# Modifying a minibinder against a CheX-like domain

The target is a chemotaxis phosphatase CheX-like domain-containing protein from Synergistales.

Target sequence: MADTATITKIVNSFAGALIGVCKNLGISAVLDKSEISPETKAPNNRAAALIGFVTSTVNGTIGLLADEQAFSEIVTTMSGGAVNPDFNDPLAMSAFGELTNMISGQAFIKFNEKEISITPPQLLTGEFIVAVPSAEDAVRSFTIPFKLDTGSKLYLVLALNA

Starting binder sequence: DKERVIERLKFVFLGYNIEDIEFYDIKKEGDKWIVYARDKDRGYEWRIEYEEKPGHPNIFRVDIYEIRR

Here is the predicted structure of the unmutated complex.
Amino acid sequence: MADTATITKIVNSFAGALIGVCKNLGISAVLDKSEISPETKAPNNRAAALIGFVTSTVNGTIGLLADEQAFSEIVTTMSGGAVNPDFNDPLAMSAFGELTNMISGQAFIKFNEKEISITPPQLLTGEFIVAVPSAEDAVRSFTIPFKLDTGSKLYLVLALNA
Amino acid sequence: DKERVIERLKFVFLGYNIEDIEFYDIKKEGDKWIVYARDKDRGYEWRIEYEEKPGHPNIFRVDIYEIRR
């Protein structure tokens, strides 16, 4: 059973990990506190990477969602310009998935639980990808909005079962 | 096949209790799957277009359109 302290800890671990991992890659991401809301939809996303996880205290799914401009910036930066940021290019989608793996890895180090299992990322593209708030208490979902230097949007969604 | 499509679409509904989503129609049109779903709790309905990337089983495209009465 996850309590409020555990939920706060994992949310903070992922937010910090996103900022830190992006910084190490040369990508500036800042939390957009003005957009934080229980009703925040993550609109206009063109790519998502979804990772399932299980720990001793909390389970769930992590989603990294990016608009077109954020996806382009991430792929270009991670590849040093060698990979075209095309949603139809498997290398571009794989780079986006790798960022999500790196964020998850760092987040779980910061979370500091003993037994952690994660899935490989499921990579999703489309013209209408939206994180929709839960209507029930059984799944607690948190959308953490980030803004990149270019003004593009990156969203971290944690859907927690506990 | 149908079962794989449904399982992946459940991932797309982050933040939903998946028991509140009903997938009530699924049909294949060429290389795409057209899936109809409803939110039993709030009554929203969606038309979902799903397509897997050939040769890359972990990459798929999803386009979700809200159906309005």

All structures and binding effects described here are computational predictions, not observations.

## Step 1: D63E

Under D63E, predicted binding is essentially unaffected. In binder strand 4, E63 keeps the hydrogen bond D63 makes to the backbone of target E127 and adds contact with G126 and E127. It also brings like charges together, which may cancel any benefit. The starting design remains the current lead.

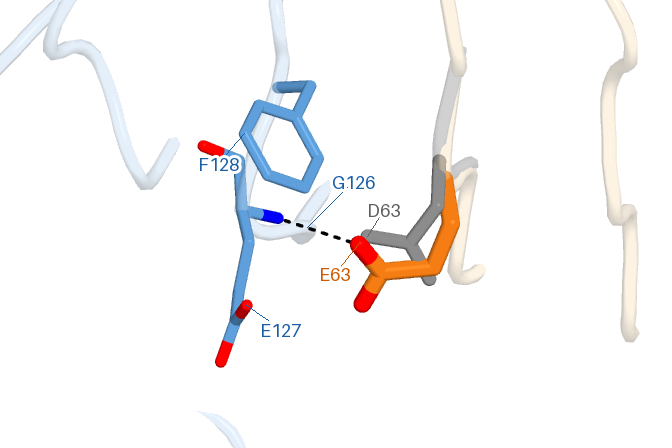
D63E beside target G126, E127 and F128, with the old side chain gray, the new one orange and target residues blue. Dashes in these pictures mark polar contacts in a single prediction; the text counts only contacts that most of the models share.

## Step 2: Y16P + I59D

The computed consequence of Y16P + I59D is a loss in binding. In the lead, loop residue Y16 rests against target V132, and strand residue I59 against target P90, M93 and L123. The variant cannot be placed reliably. Proline's rigidity or aspartate's charge beside nonpolar groups could be responsible.

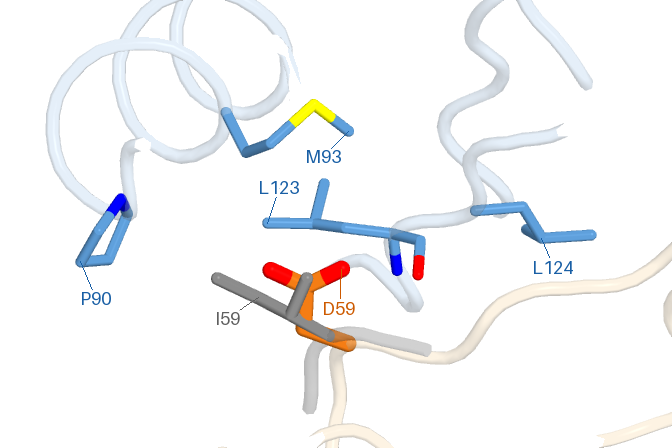
I59D with target P90, M93, L123 and L124.

## Step 3: I59E

In silico, the I59E variant's affinity is on par with the current lead, which is retained. Glutamate gives up target P90 but still meets M93 and L123, probably through its methylene groups. Binder K53 trades contact with target P90 for a hydrogen bond to the F87 backbone, and binder R61 loses its salt bridge to target E127.

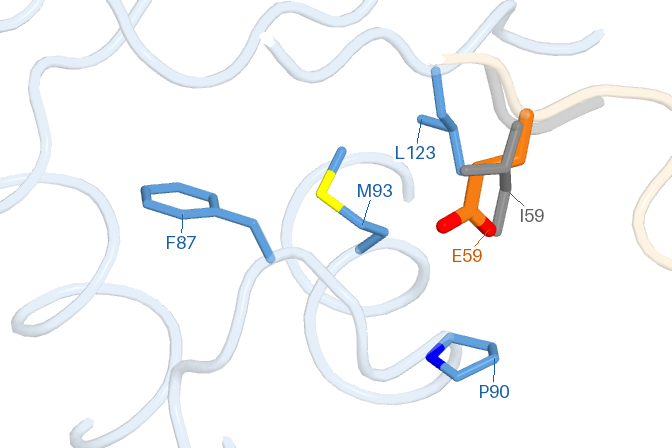
I59E with target F87, P90, M93 and L123.

## Step 4: Y16M + R42V + R61Q

Modelling suggests that Y16M + R42V + R61Q weakens the interface. The changes remove the ring beside target V132, a loop arginine skimming target residues 132–135, and the arginine paired with target E127. No dependable complex emerges, so their effects cannot be separated.

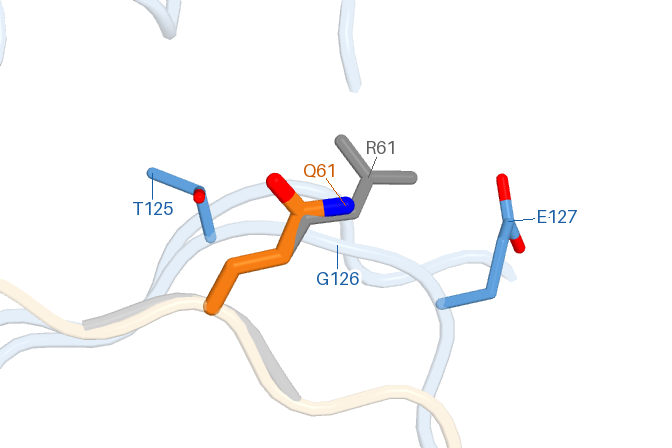
R61Q with target T125, G126 and E127.

## Step 5: L14K + D41S + K53R

The L14K + D41S + K53R variant is predicted to bind about as tightly as the current lead, and is not adopted. Loop residue L14 nestles against target L50, T61 and V157, whereas K14 only grazes that area. S41 loses a faint contact with target A135, and R53 hydrogen-bonds to the target backbone at F87 and N88. The binder shifts, and its N17 gains a hydrogen bond to target S141, perhaps compensating for the lost packing.

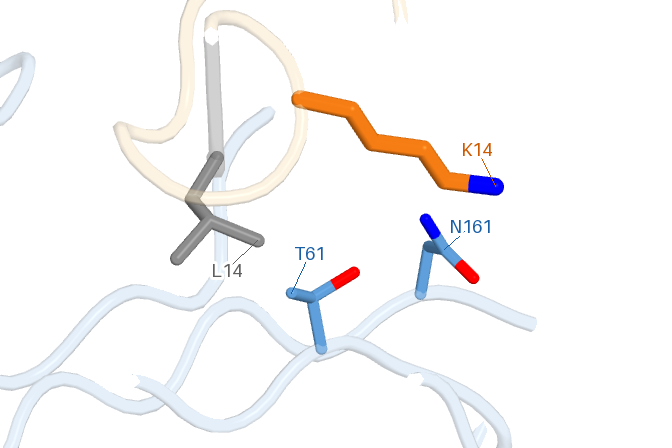
L14K with target T61 and N161, the old binder superimposed on the new pose.

## Step 6: F11K + R61E + D63N

There is reason to expect that F11K + R61E + D63N makes binding stronger, and it becomes the current lead. The contacts do not readily explain this. In helix 1, K11 only brushes target L50, against which F11 rested. E61 forfeits the salt bridge to target E127, and N63 the hydrogen bond to its backbone, although binder K53 gains contact with target N88. Relief of repulsion between binder R61 and target R46 may contribute, but no change is isolated.

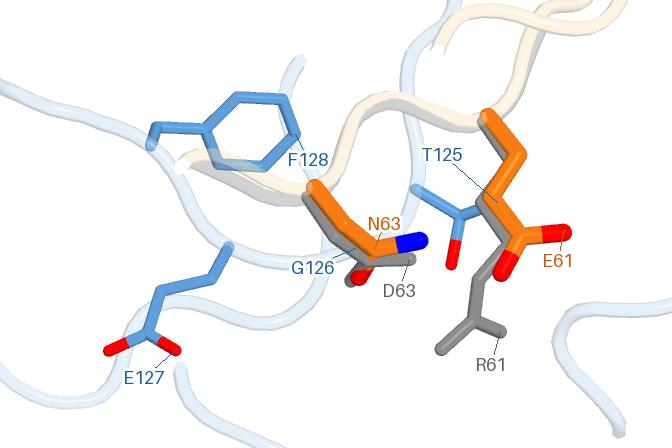
R61E and D63N with target T125, G126, E127 and F128.

## Step 7: H56Y + N58M + F60I

Under H56Y + N58M + F60I, predicted binding is much worse, with no trustworthy placement. In the lead, H56 touches target P90, while N58 and F60 form backbone hydrogen bonds with the target strand at L123 and T125. F60 also covers target L124. Altering these side chains may unsettle the strand pairing.

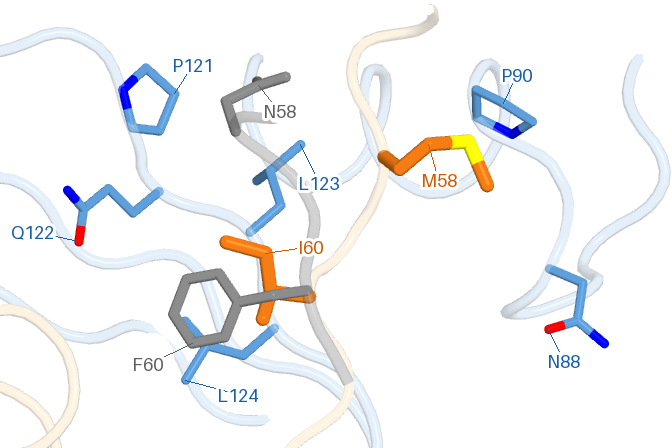
N58M and F60I, overlaid on the earlier design's pose, with target N88, P90 and P121–L124.

## Step 8: Y16R + E61N

For Y16R + E61N, the computed result is weaker binding. Y16 lies against target A131, whereas R16 merely skims the nearby loop. N61 gains a hydrogen bond to the backbone of target T125, but binder K53 loses packing with target N88. The new bond apparently fails to offset the losses.

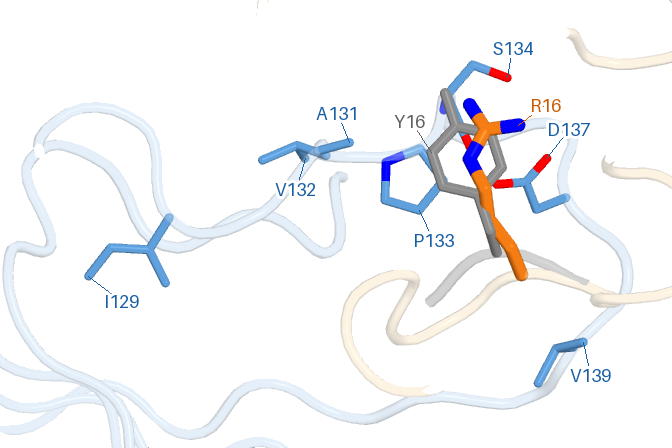
Y16R with target I129, A131–S134, D137 and V139.

## Step 9: R42L + K53T + E61Q

In silico, the affinity of R42L + K53T + E61Q falls sharply, and its position is uncertain. In the lead, R42 forms a salt bridge with target D137, K53 reaches target N88 and P90, and E61 hardly meets target T125. Losing the long, positively charged side chains is a plausible cause.

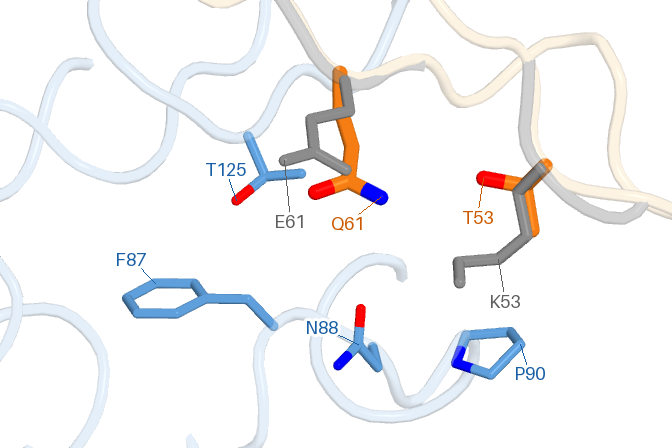
K53T and E61Q, overlaid on the earlier design's pose, with target F87, N88, P90 and T125.

## Step 10: G15D + F60I

Modelling indicates that G15D + F60I greatly weakens the interface, leaving no reliable complex. G15 lies close to target V132 and P133, where aspartate might crowd the loop. Isoleucine replaces the ring over target L124. F60I now appears in both this loss and that of step 7, though never alone.

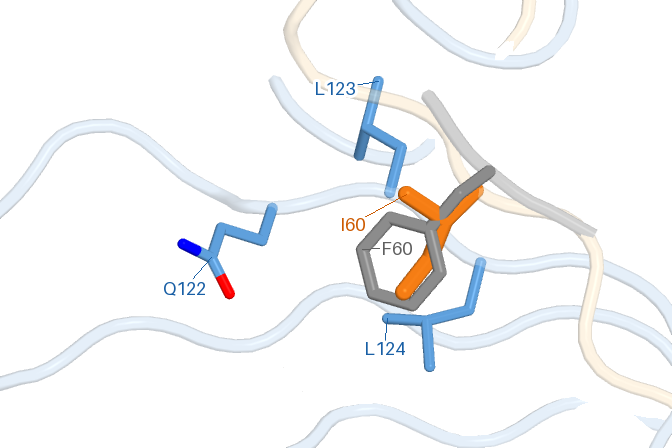
F60I, overlaid on the earlier design's pose, with target Q122, L123 and L124.

## Step 11: R8T + R42M

The R8T + R42M variant is predicted to bind less tightly than the current lead. Helix residue R8 lightly touches target Q122, and R42 pairs with target D137. Neither replacement keeps a consistent contact. Uncharged methionine cannot form the salt bridge, which seems the more important loss.

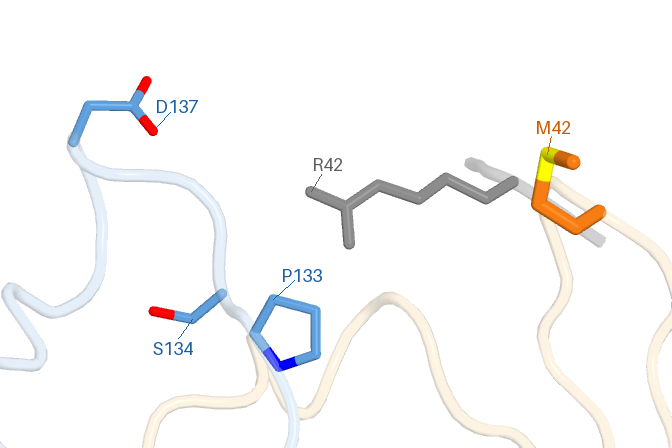
R42M with target P133, S134 and D137.

## Step 12: R8H + L14V

R8H + L14V is expected to make binding much weaker, and no convincing arrangement is found. R8 has only a marginal contact with target Q122, but L14 sits against target L50, T61 and V157. The shorter valine may not reach this largely nonpolar patch.

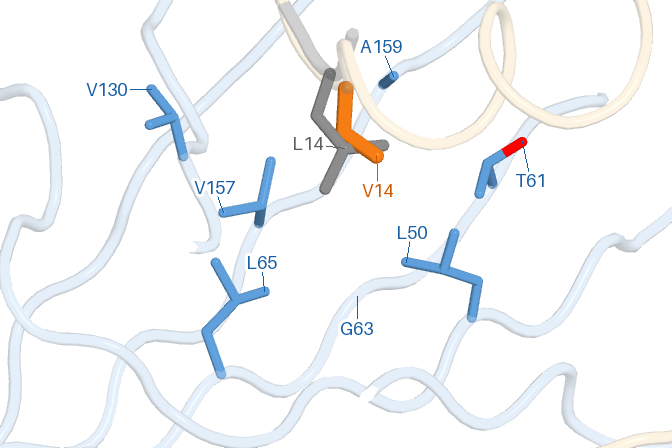
L14V with target L50, T61, G63, L65, V130, V157 and A159.

## Step 13: L14F + N58I

Under L14F + N58I, predicted binding is worse. F14 keeps leucine's partners and adds target G63, V130 and A159. I58 retains the backbone bond to target L123 and also leans on that residue. However, binder K53 loses its packing with target N88 and P90, and its hydrogen bond moves off the N88 backbone. Added bulk may shift the binder unfavorably.

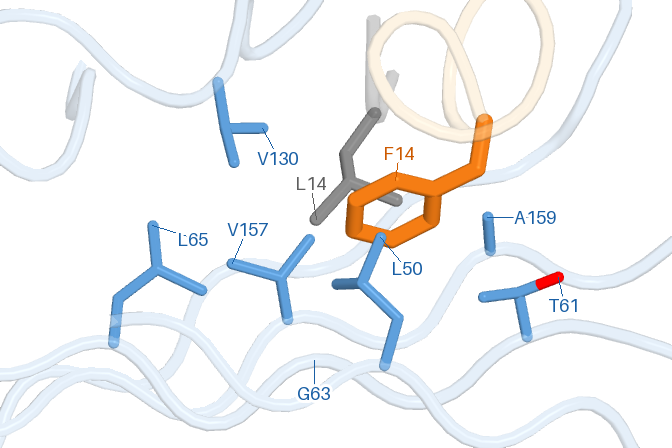
L14F with target L50, T61, G63, L65, V130, V157 and A159.

## Step 14: V12M + V62L

The computed consequence of V12M + V62L is a large loss, with no dependable placement. Helix residue V12 contacts target L124, and strand residue V62 pairs its backbone with target T125. Both replacements are larger and lack valine's β-branch, so they may crowd the paired strands.

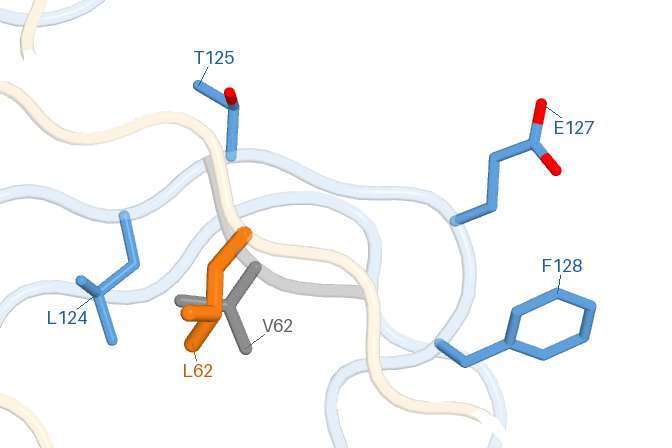
V62L with target L124, T125, E127 and F128.

## Step 15: H56K

In silico, H56K has far lower affinity than the current lead, and the complex is poorly defined. The H56 ring rests on target P90. A flexible, charged lysine is probably a poor partner for proline's nonpolar ring.

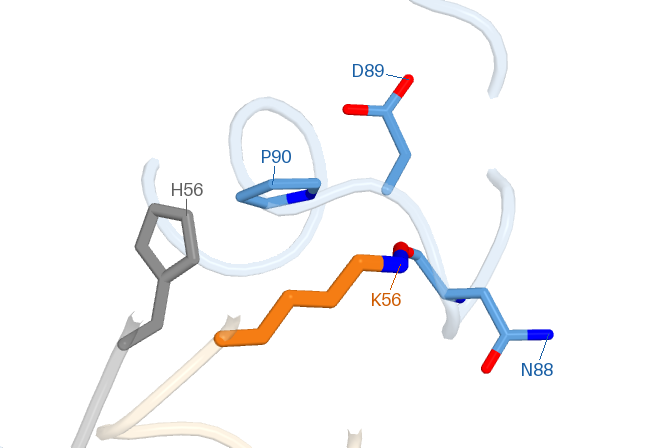
H56K with target N88, D89 and P90.

## Step 16: L14N

Modelling suggests that L14N severely weakens the interface, again without a reliable placement. Asparagine is near leucine in size, but would bring a polar amide against target L50 and V157. Lysine's tolerance in step 5 came with other changes and a shifted binder, so this arrangement probably still favors a nonpolar residue.

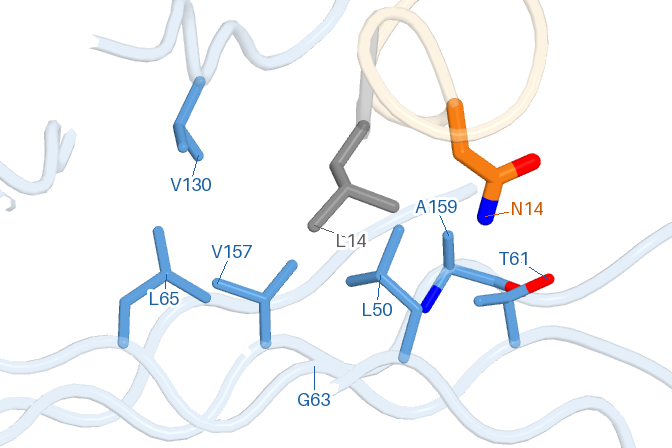
L14N, overlaid on the earlier design's pose, with target L50, T61, G63, L65, V130, V157 and A159.

## Step 17: H56F

Taken alone, the H56F variant is predicted to bind more tightly, and it becomes the current lead. Phenylalanine keeps the contact with target P90, and its nonpolar face probably suits proline better. Elsewhere, binder V12 gains a backbone hydrogen bond with target A131, L14 reaches target A159, and R42 settles against target D137. Tyrosine's showing in step 7 is confounded by accompanying changes.

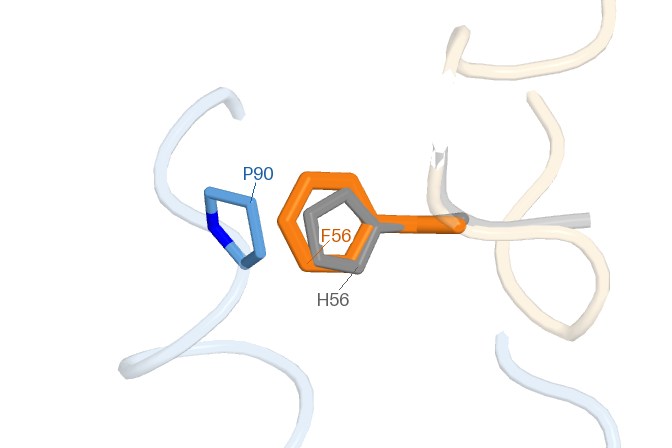
H56F with target P90.

## Step 18: D39N + I59T

There is reason to expect that D39N + I59T makes binding much stronger, and it becomes the current lead. Position 39, in strand 2, has no lasting target contact before or after. T59 keeps target L123 but releases P90 and M93. Binder K11 and K53 gain hydrogen bonds to target Q122 and N88, and R42 a salt bridge to target E136, while L14 loses target T61 and A159. A smaller strand residue may permit better seating, or removing a negative charge may help. Neither is tested alone.

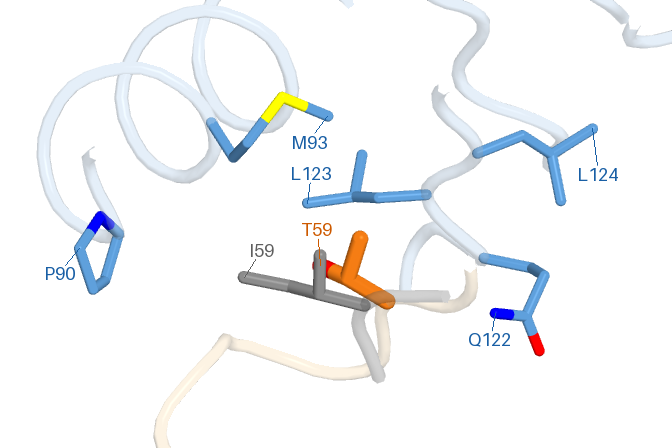
I59T with target P90, M93, Q122, L123 and L124.

## Step 19: L14I + F60M + V62P

Under L14I + F60M + V62P, predicted binding is much worse, and no credible complex forms. In the lead, L14 meets target L50, V130 and V157, F60 covers target Q122 and L124, and V62 pairs with target T125. Proline lacks a backbone NH and probably disrupts the pairing, though the other changes may contribute.

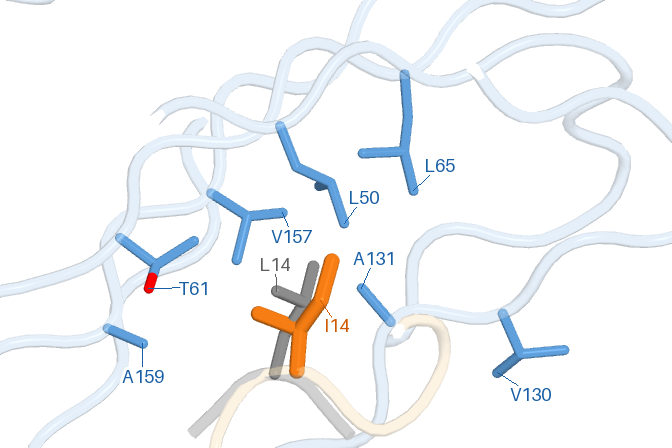
L14I with target L50, T61, L65, V130, A131, V157 and A159.

## The final design

The best design comes from step 18 and carries F11K + D39N + H56F + I59T + R61E + D63N. It is predicted to bind far better than the start, with a confidently modelled interface.

Final sequence: DKERVIERLKKVFLGYNIEDIEFYDIKKEGDKWIVYARNKDRGYEWRIEYEEKPGFPNTFEVNIYEIRR

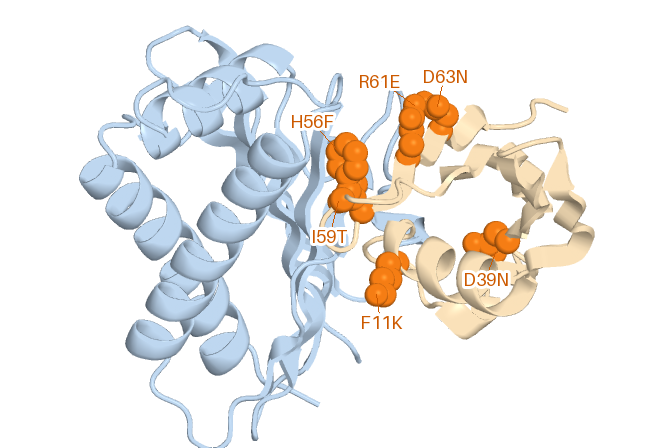
The final complex, with the target pale blue, the binder pale orange and side chains that differ from the start as orange spheres.

## What the target wants from a binder

The predictions favor a binder strand whose positions 58, 60, 62 and 64 pair through the backbone with target L123, T125 and F128. They support keeping F60 over target L124, valine at 12 and 62, and a strand free of proline. Position 59 is more permissive, with threonine in the best design.

Nonpolar contacts flank this strand. The predictions favor leucine at binder 14 against target L50, V130 and V157, phenylalanine at 56 against target P90, and tyrosine at 16 along target A131–P133. Asparagine at 14 and lysine at 56 are the clearest choices to avoid, since each is strongly disfavored alone.

At the rim, the models favor long, basic side chains: binder R42 beside target E136 and D137, K53 reaching target N88, and R8 and K11 bonding to target Q122. Most of these preferences rest on combined changes, and extra contacts alone do not guarantee better predicted binding.